Student: What is the target, and where does the binder sit on it?

Tutor: The target is formamidopyrimidine-DNA glycosylase, a repair enzyme that removes oxidized purines from DNA. The site consists mostly of loops, where positively charged side chains lie among exposed aromatic and other nonpolar ones. The binder is a nanobody.

Student: Here is the target sequence, which may cover just one domain: MPELPEVETTRRGIAPHLEGAAVSGIVVRQPRLRWPVPENLSPLLNGQRLNSVGRRGKYLLLNFAPGSLLLHLGMSGSLRVLPNGTPPQRHDHFDLEFDNNSLLRLRDPRRFGAVLWQPTGECHELLARLGLEPLREGSMATICIRSANHAASPSSS

And here is the starting nanobody: DVQLVESGGGLVQPGGSLRLSCAASGFTLRNYIVGWFRQAPGKEREFIGAINFLFGITYYEVSEKGRFTISRDNSKNTLYLQMNSLRPEDTAVYYCAALDLESDDDVFDYWGQGTLVTVSS

The two are predicted to dock like this:
């Protein structure tokens, strides 16, 4: 099971290969992970440059101008950077293709991972629950804490 | 007073069938992934499959495809495992467990005590 050190190792491993590149395509082979994969990712991300790869808790944050793609590996997930056109294998559920001939591929045999979308200026409900991270990534954590407090109203049942 | 309780285990002949149940009390399974695990003596705990109670999405380990079926009954707050064509190697303690859909640490928060299934002639 990926622990925080493994998630940070994953972040450090993918960031140098992909930061600065623009998304050229998205392939969703399995839309039903822990949560349904958002249906509108292609129009949101095609042509967008990956500005940075962050981490909040066990979530990886792929930061783009219009928002962040949140990736959680769950119990069995892994991310790999591969050449574009690499044939998928069993359990390769989600690809983010880039214009530098690389793709980011999520393998997740149990499908307990997540692919979520957080528009710029918003804090996804799942990140809001995490509280303040140590001050390695500062301002985003502060924004999520304020948004979580505002959005903590009871849901109707 | 929160608990998961498995039932339906027992002795069964090879080729037989068995249906396990896992009932939750003290909380609703609606916002959980609830799954089945098993552990044979001397082996690591093995994931069998699960169901997302909110969305109805099922997840199966490939090796169990076709013989085992997971289902739920929301009105009874209960998870089921239908096991068919049982083999001696299916002998194990079977556990149910619940993972909060909003969990960031992927820890199954609640575990049952297990129910023993013995497949023997």

How should I read the comparisons?

Tutor: All structures and outcomes here are computed predictions, not measurements. Each step is compared with the working design, the best so far. Numbering runs sequentially along each chain and follows no antibody scheme.

Student: What happens with S103->E + D106->F in CDR3?

Tutor: The pair is predicted to be tolerated, ranking about the same, so the working design stays. Binder S103 has a backbone hydrogen bond to target R34, which E103 only grazes. Binder D106 forms a salt bridge with R34 and touches target G74. Phenylalanine gives up the bridge but lies against target R34, G74, M75 and F112, while binder D100 gains a salt bridge to target R129. The gains and losses may cancel.

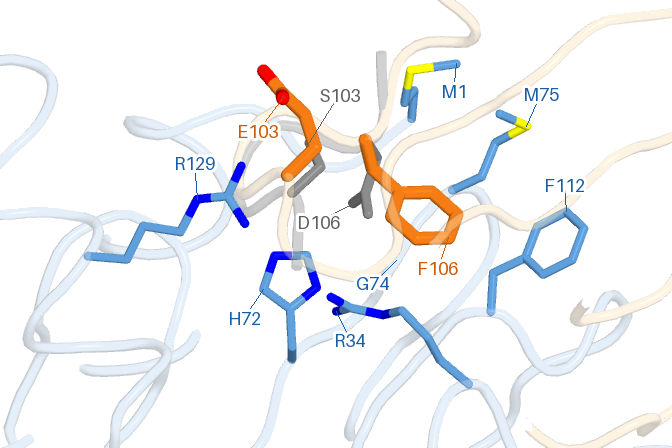
Binder swaps S103->E + D106->F near target R34, G74, M75 and F112, with old side chains gray, new ones orange and target residues blue. These views use one predicted model apiece and draw its polar contacts as dashes; the text goes by what most predictions agree on, which may be fewer bonds.

Student: And A50->M + Y59->L in CDR2?

Tutor: That ranks worse. Binder A50 touches target F112, while binder Y59 rests against target R111 and F112 and hydrogen-bonds to the backbone of target L33. Leucine cannot make that bond, and methionine may crowd F112. The variant has no reliable modelled position, however, and neither swap can be blamed alone.

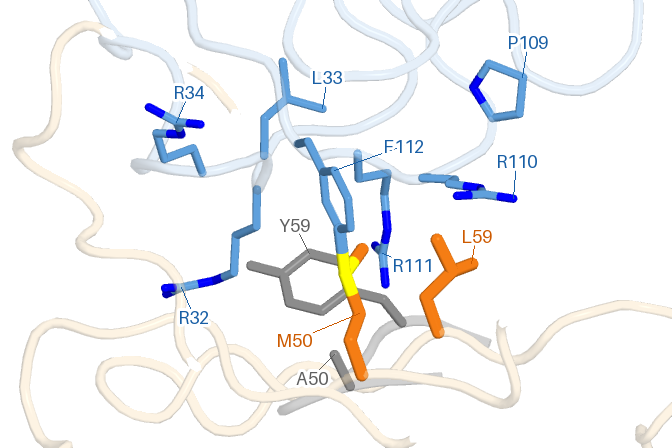
Binder swaps A50->M + Y59->L near target L33, R111 and F112.

Student: What about E102->D in CDR3?

Tutor: The modelled interface deteriorates. Binder E102 lies along target W35, L126 and R129, making both a salt bridge and a backbone hydrogen bond with R129. The variant's contacts are uncertain, but aspartate keeps the charge and is one carbon shorter, which suggests that reach matters here.

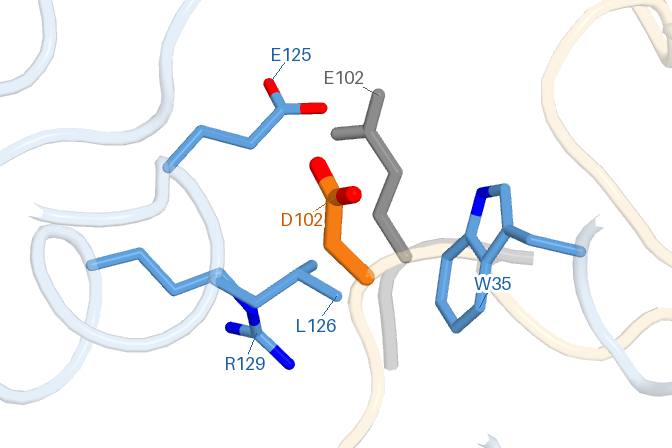
Binder swap E102->D near target W35, E125, L126 and R129.

Student: How does I33->V in CDR1 fare?

Tutor: It is predicted to bind far worse. Binder I33 sits against the ring of target F112, and with valine the nanobody cannot be placed with confidence. Only one carbon is lost, so this nonpolar contact probably depends on a close fit.

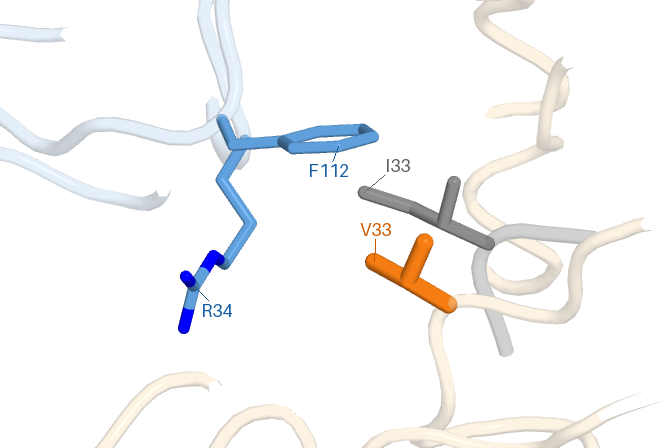
Binder swap I33->V near target R34 and F112.

Student: What does L101->G + E102->D do in CDR3?

Tutor: It ranks worse, and the start remains the working design. Binder L101 leans on target W35, whereas glycine offers no side chain and makes the loop more flexible. No dependable structure shows the new contacts. Since shortening binder E102 is already harmful alone, the glycine's share is unclear.

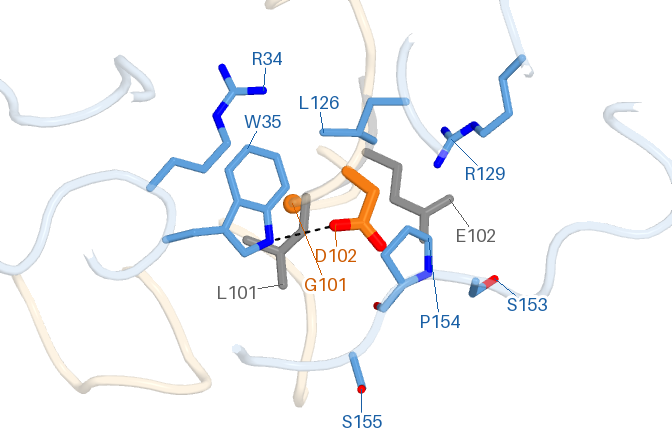
Binder swaps L101->G + E102->D near target R34, W35, L126 and R129.

Student: And F55->D + F108->Y, in CDR2 and CDR3?

Tutor: The ranking is essentially unchanged, and neither swap is kept. Binder F55 covers target W35 and P36, while aspartate instead forms a salt bridge with target R32. Binder F108 touches target M75 and F112, and tyrosine retains only M75. Elsewhere, binder Y59 picks up target R110 and binder D106 picks up M75. The new contacts may offset the lost packing.

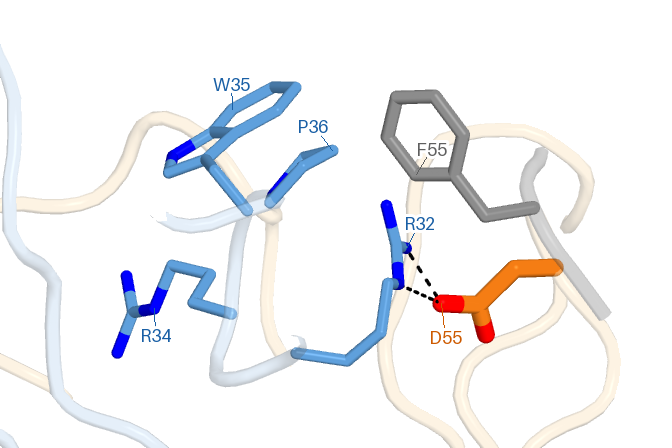
Binder swap F55->D near target R32, W35 and P36.

Student: What comes of L101->A + D105->Y in CDR3?

Tutor: The modelled interface improves, and this becomes the working design. Binder position 101 trades its contact with target W35 for a backbone hydrogen bond to target R34. Binder position 105 loses its backbone hydrogen bond to target K58, and the tyrosine finds no stable partner. Binder D106 now reaches target M75, while binder E102 leaves W35 and is no longer near the like-charged target E125. Reduced repulsion may help, but the contacts do not clearly explain the gain or assign it to either swap.

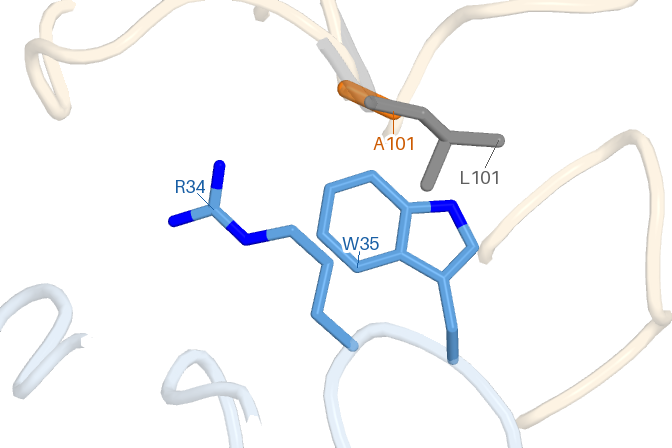
Binder swap L101->A near target R34 and W35.

Student: From there, what about N52->D + Y105->D?

Tutor: The modelled interaction gets much weaker, with no trustworthy arrangement of the complex. Binder N52, in CDR2, hydrogen-bonds to the backbone of target R34. Aspartate lacks asparagine's hydrogen-bond donor, which could break that link. Binder Y105 has no consistent contact to lose, but replacing it undoes half of the previous step, so either swap may contribute.

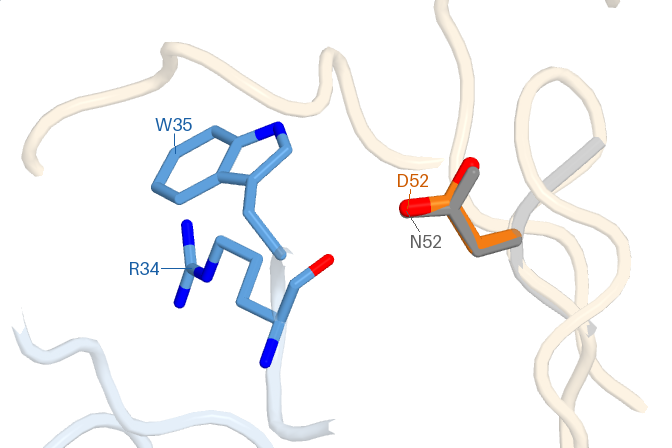
Binder swap N52->D near target R34 and W35, with the variant superimposed on the earlier design's pose.

Student: And Y32->F + A101->L, in CDR1 and CDR3?

Tutor: That ranks far worse. Binder Y32 makes no lasting contact with the target, and binder A101 bonds to target R34 through its backbone. The variant's placement is uncertain, and these contacts do not explain the drop. The lost hydroxyl might support the nanobody's own loops, or leucine might fit poorly in this background.

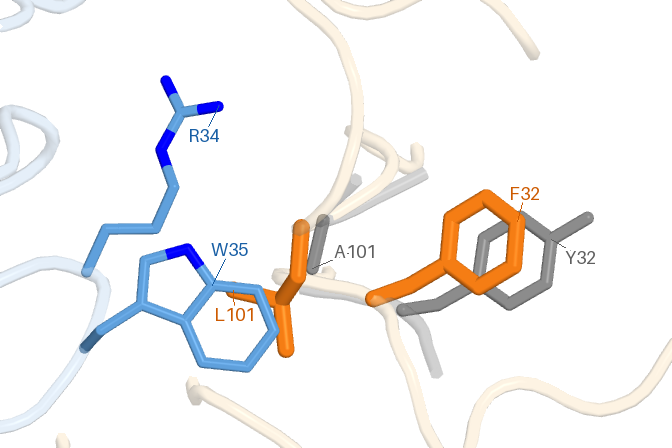
Binder swaps Y32->F + A101->L, shown with target R34 and W35.

Student: How about A101->Y + D104->S in CDR3?

Tutor: The pair is predicted to be severely damaging. Binder D104 hydrogen-bonds to the backbone of target K58, bonds to target H72 through both side chain and backbone, and nestles against K58 and target L130. Serine may be too short to sustain that network, and tyrosine may be too bulky where binder A101 meets target R34. The new contacts are unresolved, and the two effects cannot be separated.

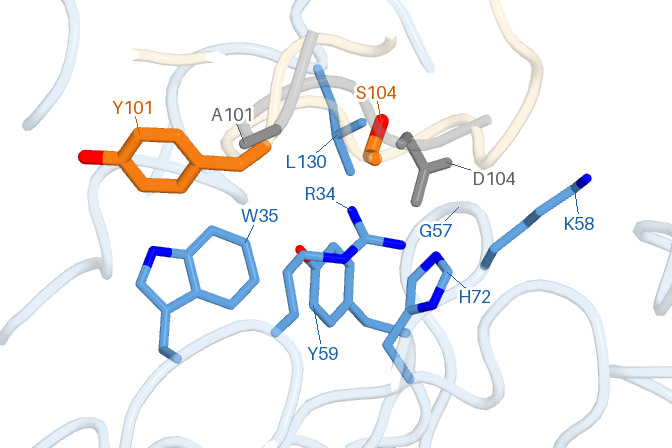
Binder swaps A101->Y + D104->S near target R34, K58, H72 and L130.

Student: What does F55->Q do in CDR2?

Tutor: It ranks far worse, leaving no convincing binding geometry. Binder F55 lies over target W35 and P36, with a backbone hydrogen bond to target R32. Polar glutamine probably suits those rings poorly. Aspartate is tolerated here in the earlier pair, but it gains a salt bridge to R32 that neutral glutamine cannot form.

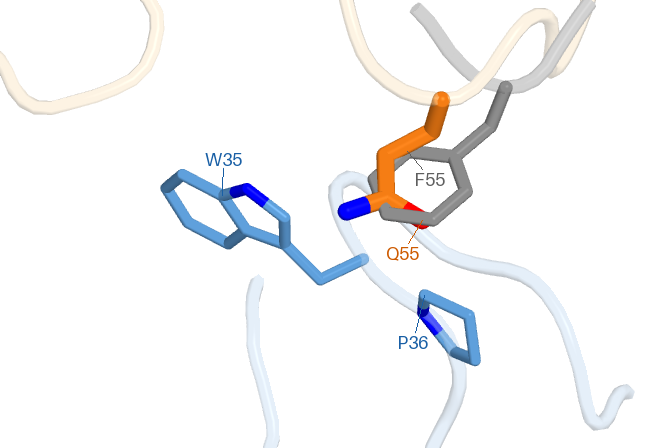
Binder swap F55->Q near target W35 and P36.

Student: And D106->L in CDR3?

Tutor: It is predicted to bind far better and joins the working design. Aspartate bridges to target R34 and touches target G74 and M75. Leucine loses the charge pairing but fits against all three, plus target H72 and F112. Binder A101 and E102 also gain contact with target W35, and binder Y105 with target K58, although binder F47 and A50 lose F112.

This spot seems to prefer a nonpolar side chain, which is cheaper to bury than a carboxylate. Phenylalanine brings no net gain in the first step, so shape may matter too, though its partner swap and different background blur the comparison.

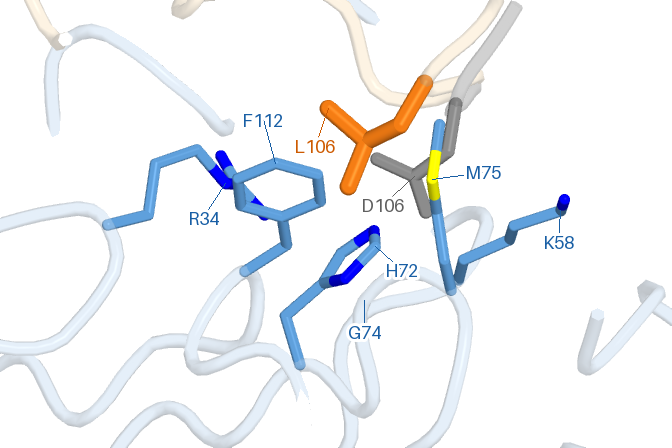
Binder swap D106->L near target R34, H72, G74, M75 and F112.

Student: What happens with F55->L + A101->L?

Tutor: The modelled interaction gets stronger, and both swaps are carried forward. Binder L55 keeps the contacts with target W35 and P36, so these need no aromatic ring. Binder L101 retains alanine's contact with W35 and its backbone bond to target R34, and adds packing against R34. Binder L99 gains target F112, while binder L106 loses target M75.

Fuller nonpolar coverage may explain the gain, though neither swap is isolated. Notice that A101->L also appears in a far worse pair, so its partner swap or the surrounding sequence evidently matters.

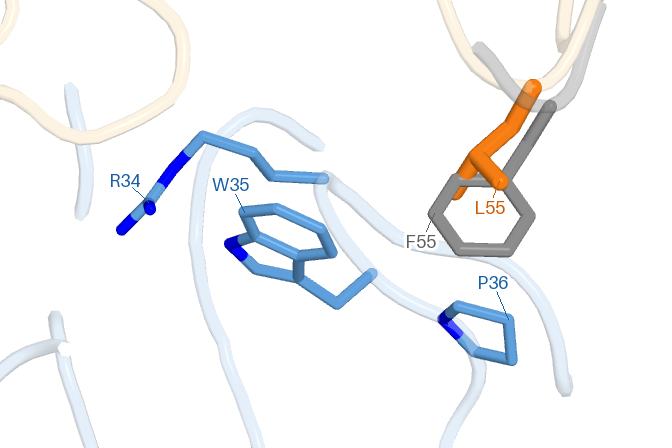
Binder swap F55->L near target R34, W35 and P36.

Student: What about D104->S + V107->R in CDR3?

Tutor: The modelled interface deteriorates sharply, and the nanobody's position becomes doubtful. Serine again puts at risk binder D104's network around target G57, K58, H72 and L130. Binder V107 touches target M1, and arginine would bring bulk and positive charge to an already basic site. Both steps containing D104->S fare badly, which implicates it without proving it responsible.

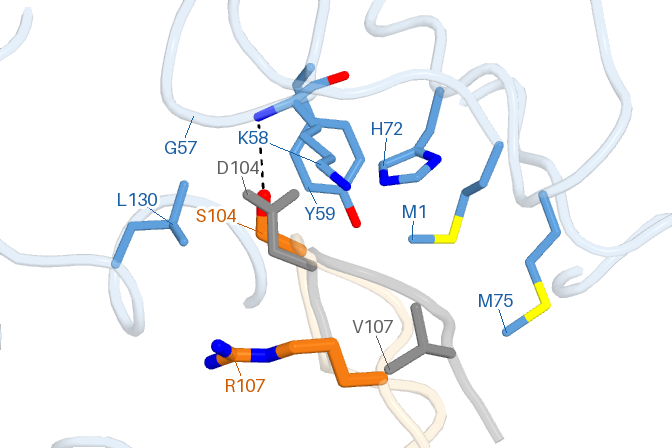
Binder swaps D104->S + V107->R near target M1, K58, H72 and L130.

Student: And L101->G + Y105->D in CDR3?

Tutor: That is predicted to bind worse, so the working design stands. Glycine preserves the backbone bond to target R34 but loses leucine's packing against R34 and target W35. Binder Y105 rests on target K58, whereas aspartate only brushes K58 and target M1. Binder L55 also loses target P36, and binder L99 and F108 lose target F112, suggesting that the loosening spreads beyond the swapped positions.

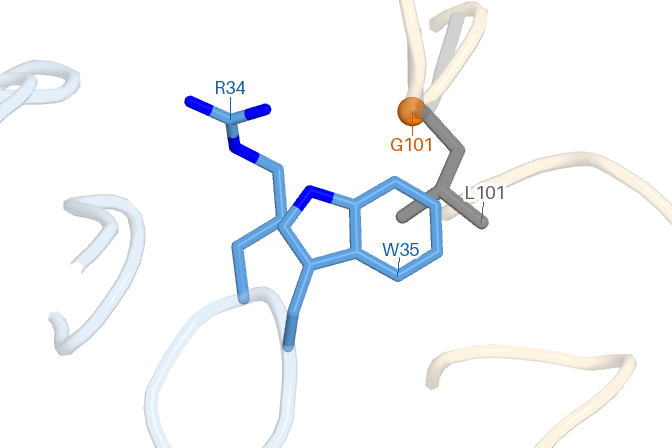
Binder swap L101->G near target R34 and W35.

Student: Which design ranks best overall?

Tutor: The one carrying F55->L + D105->Y + D106->L relative to the start, with position 101 back at its original leucine. It ranks far better than the start, and its interface is predicted with confidence.

Its sequence is: DVQLVESGGGLVQPGGSLRLSCAASGFTLRNYIVGWFRQAPGKEREFIGAINFLLGITYYEVSEKGRFTISRDNSKNTLYLQMNSLRPEDTAVYYCAALDLESDYLVFDYWGQGTLVTVSS

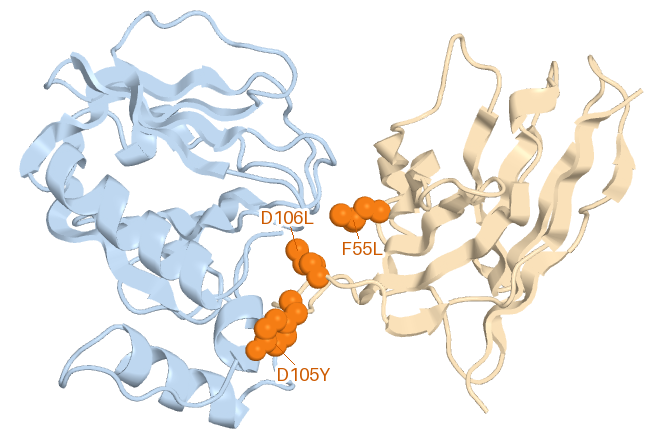
The whole final complex, with the target pale blue, the binder pale orange and side chains that differ from the start as orange spheres.

Student: So what does this target want from a binder?

Tutor: The predictions favor closely fitting nonpolar side chains, despite the site's positive charge. The clearest cases are binder L106 and I33, both against target R34 and F112. Binder L55 and L101 together cover target W35, and tyrosine at binder 105, beside target K58, is favored over aspartate, though only paired swaps support these choices.

They also favor keeping specific polar links. Binder E102 appears to need glutamate's length to reach target R129. Less directly, the results support binder D104 against target K58 and H72, and binder N52 and Y59 as hydrogen-bond partners for the backbone of target R34 and L33.

On the binder, the predictions argue against shortening I33 or E102 and against glutamine at 55. With less certainty, they also disfavor glycine or tyrosine at 101, serine at 104 and arginine at 107.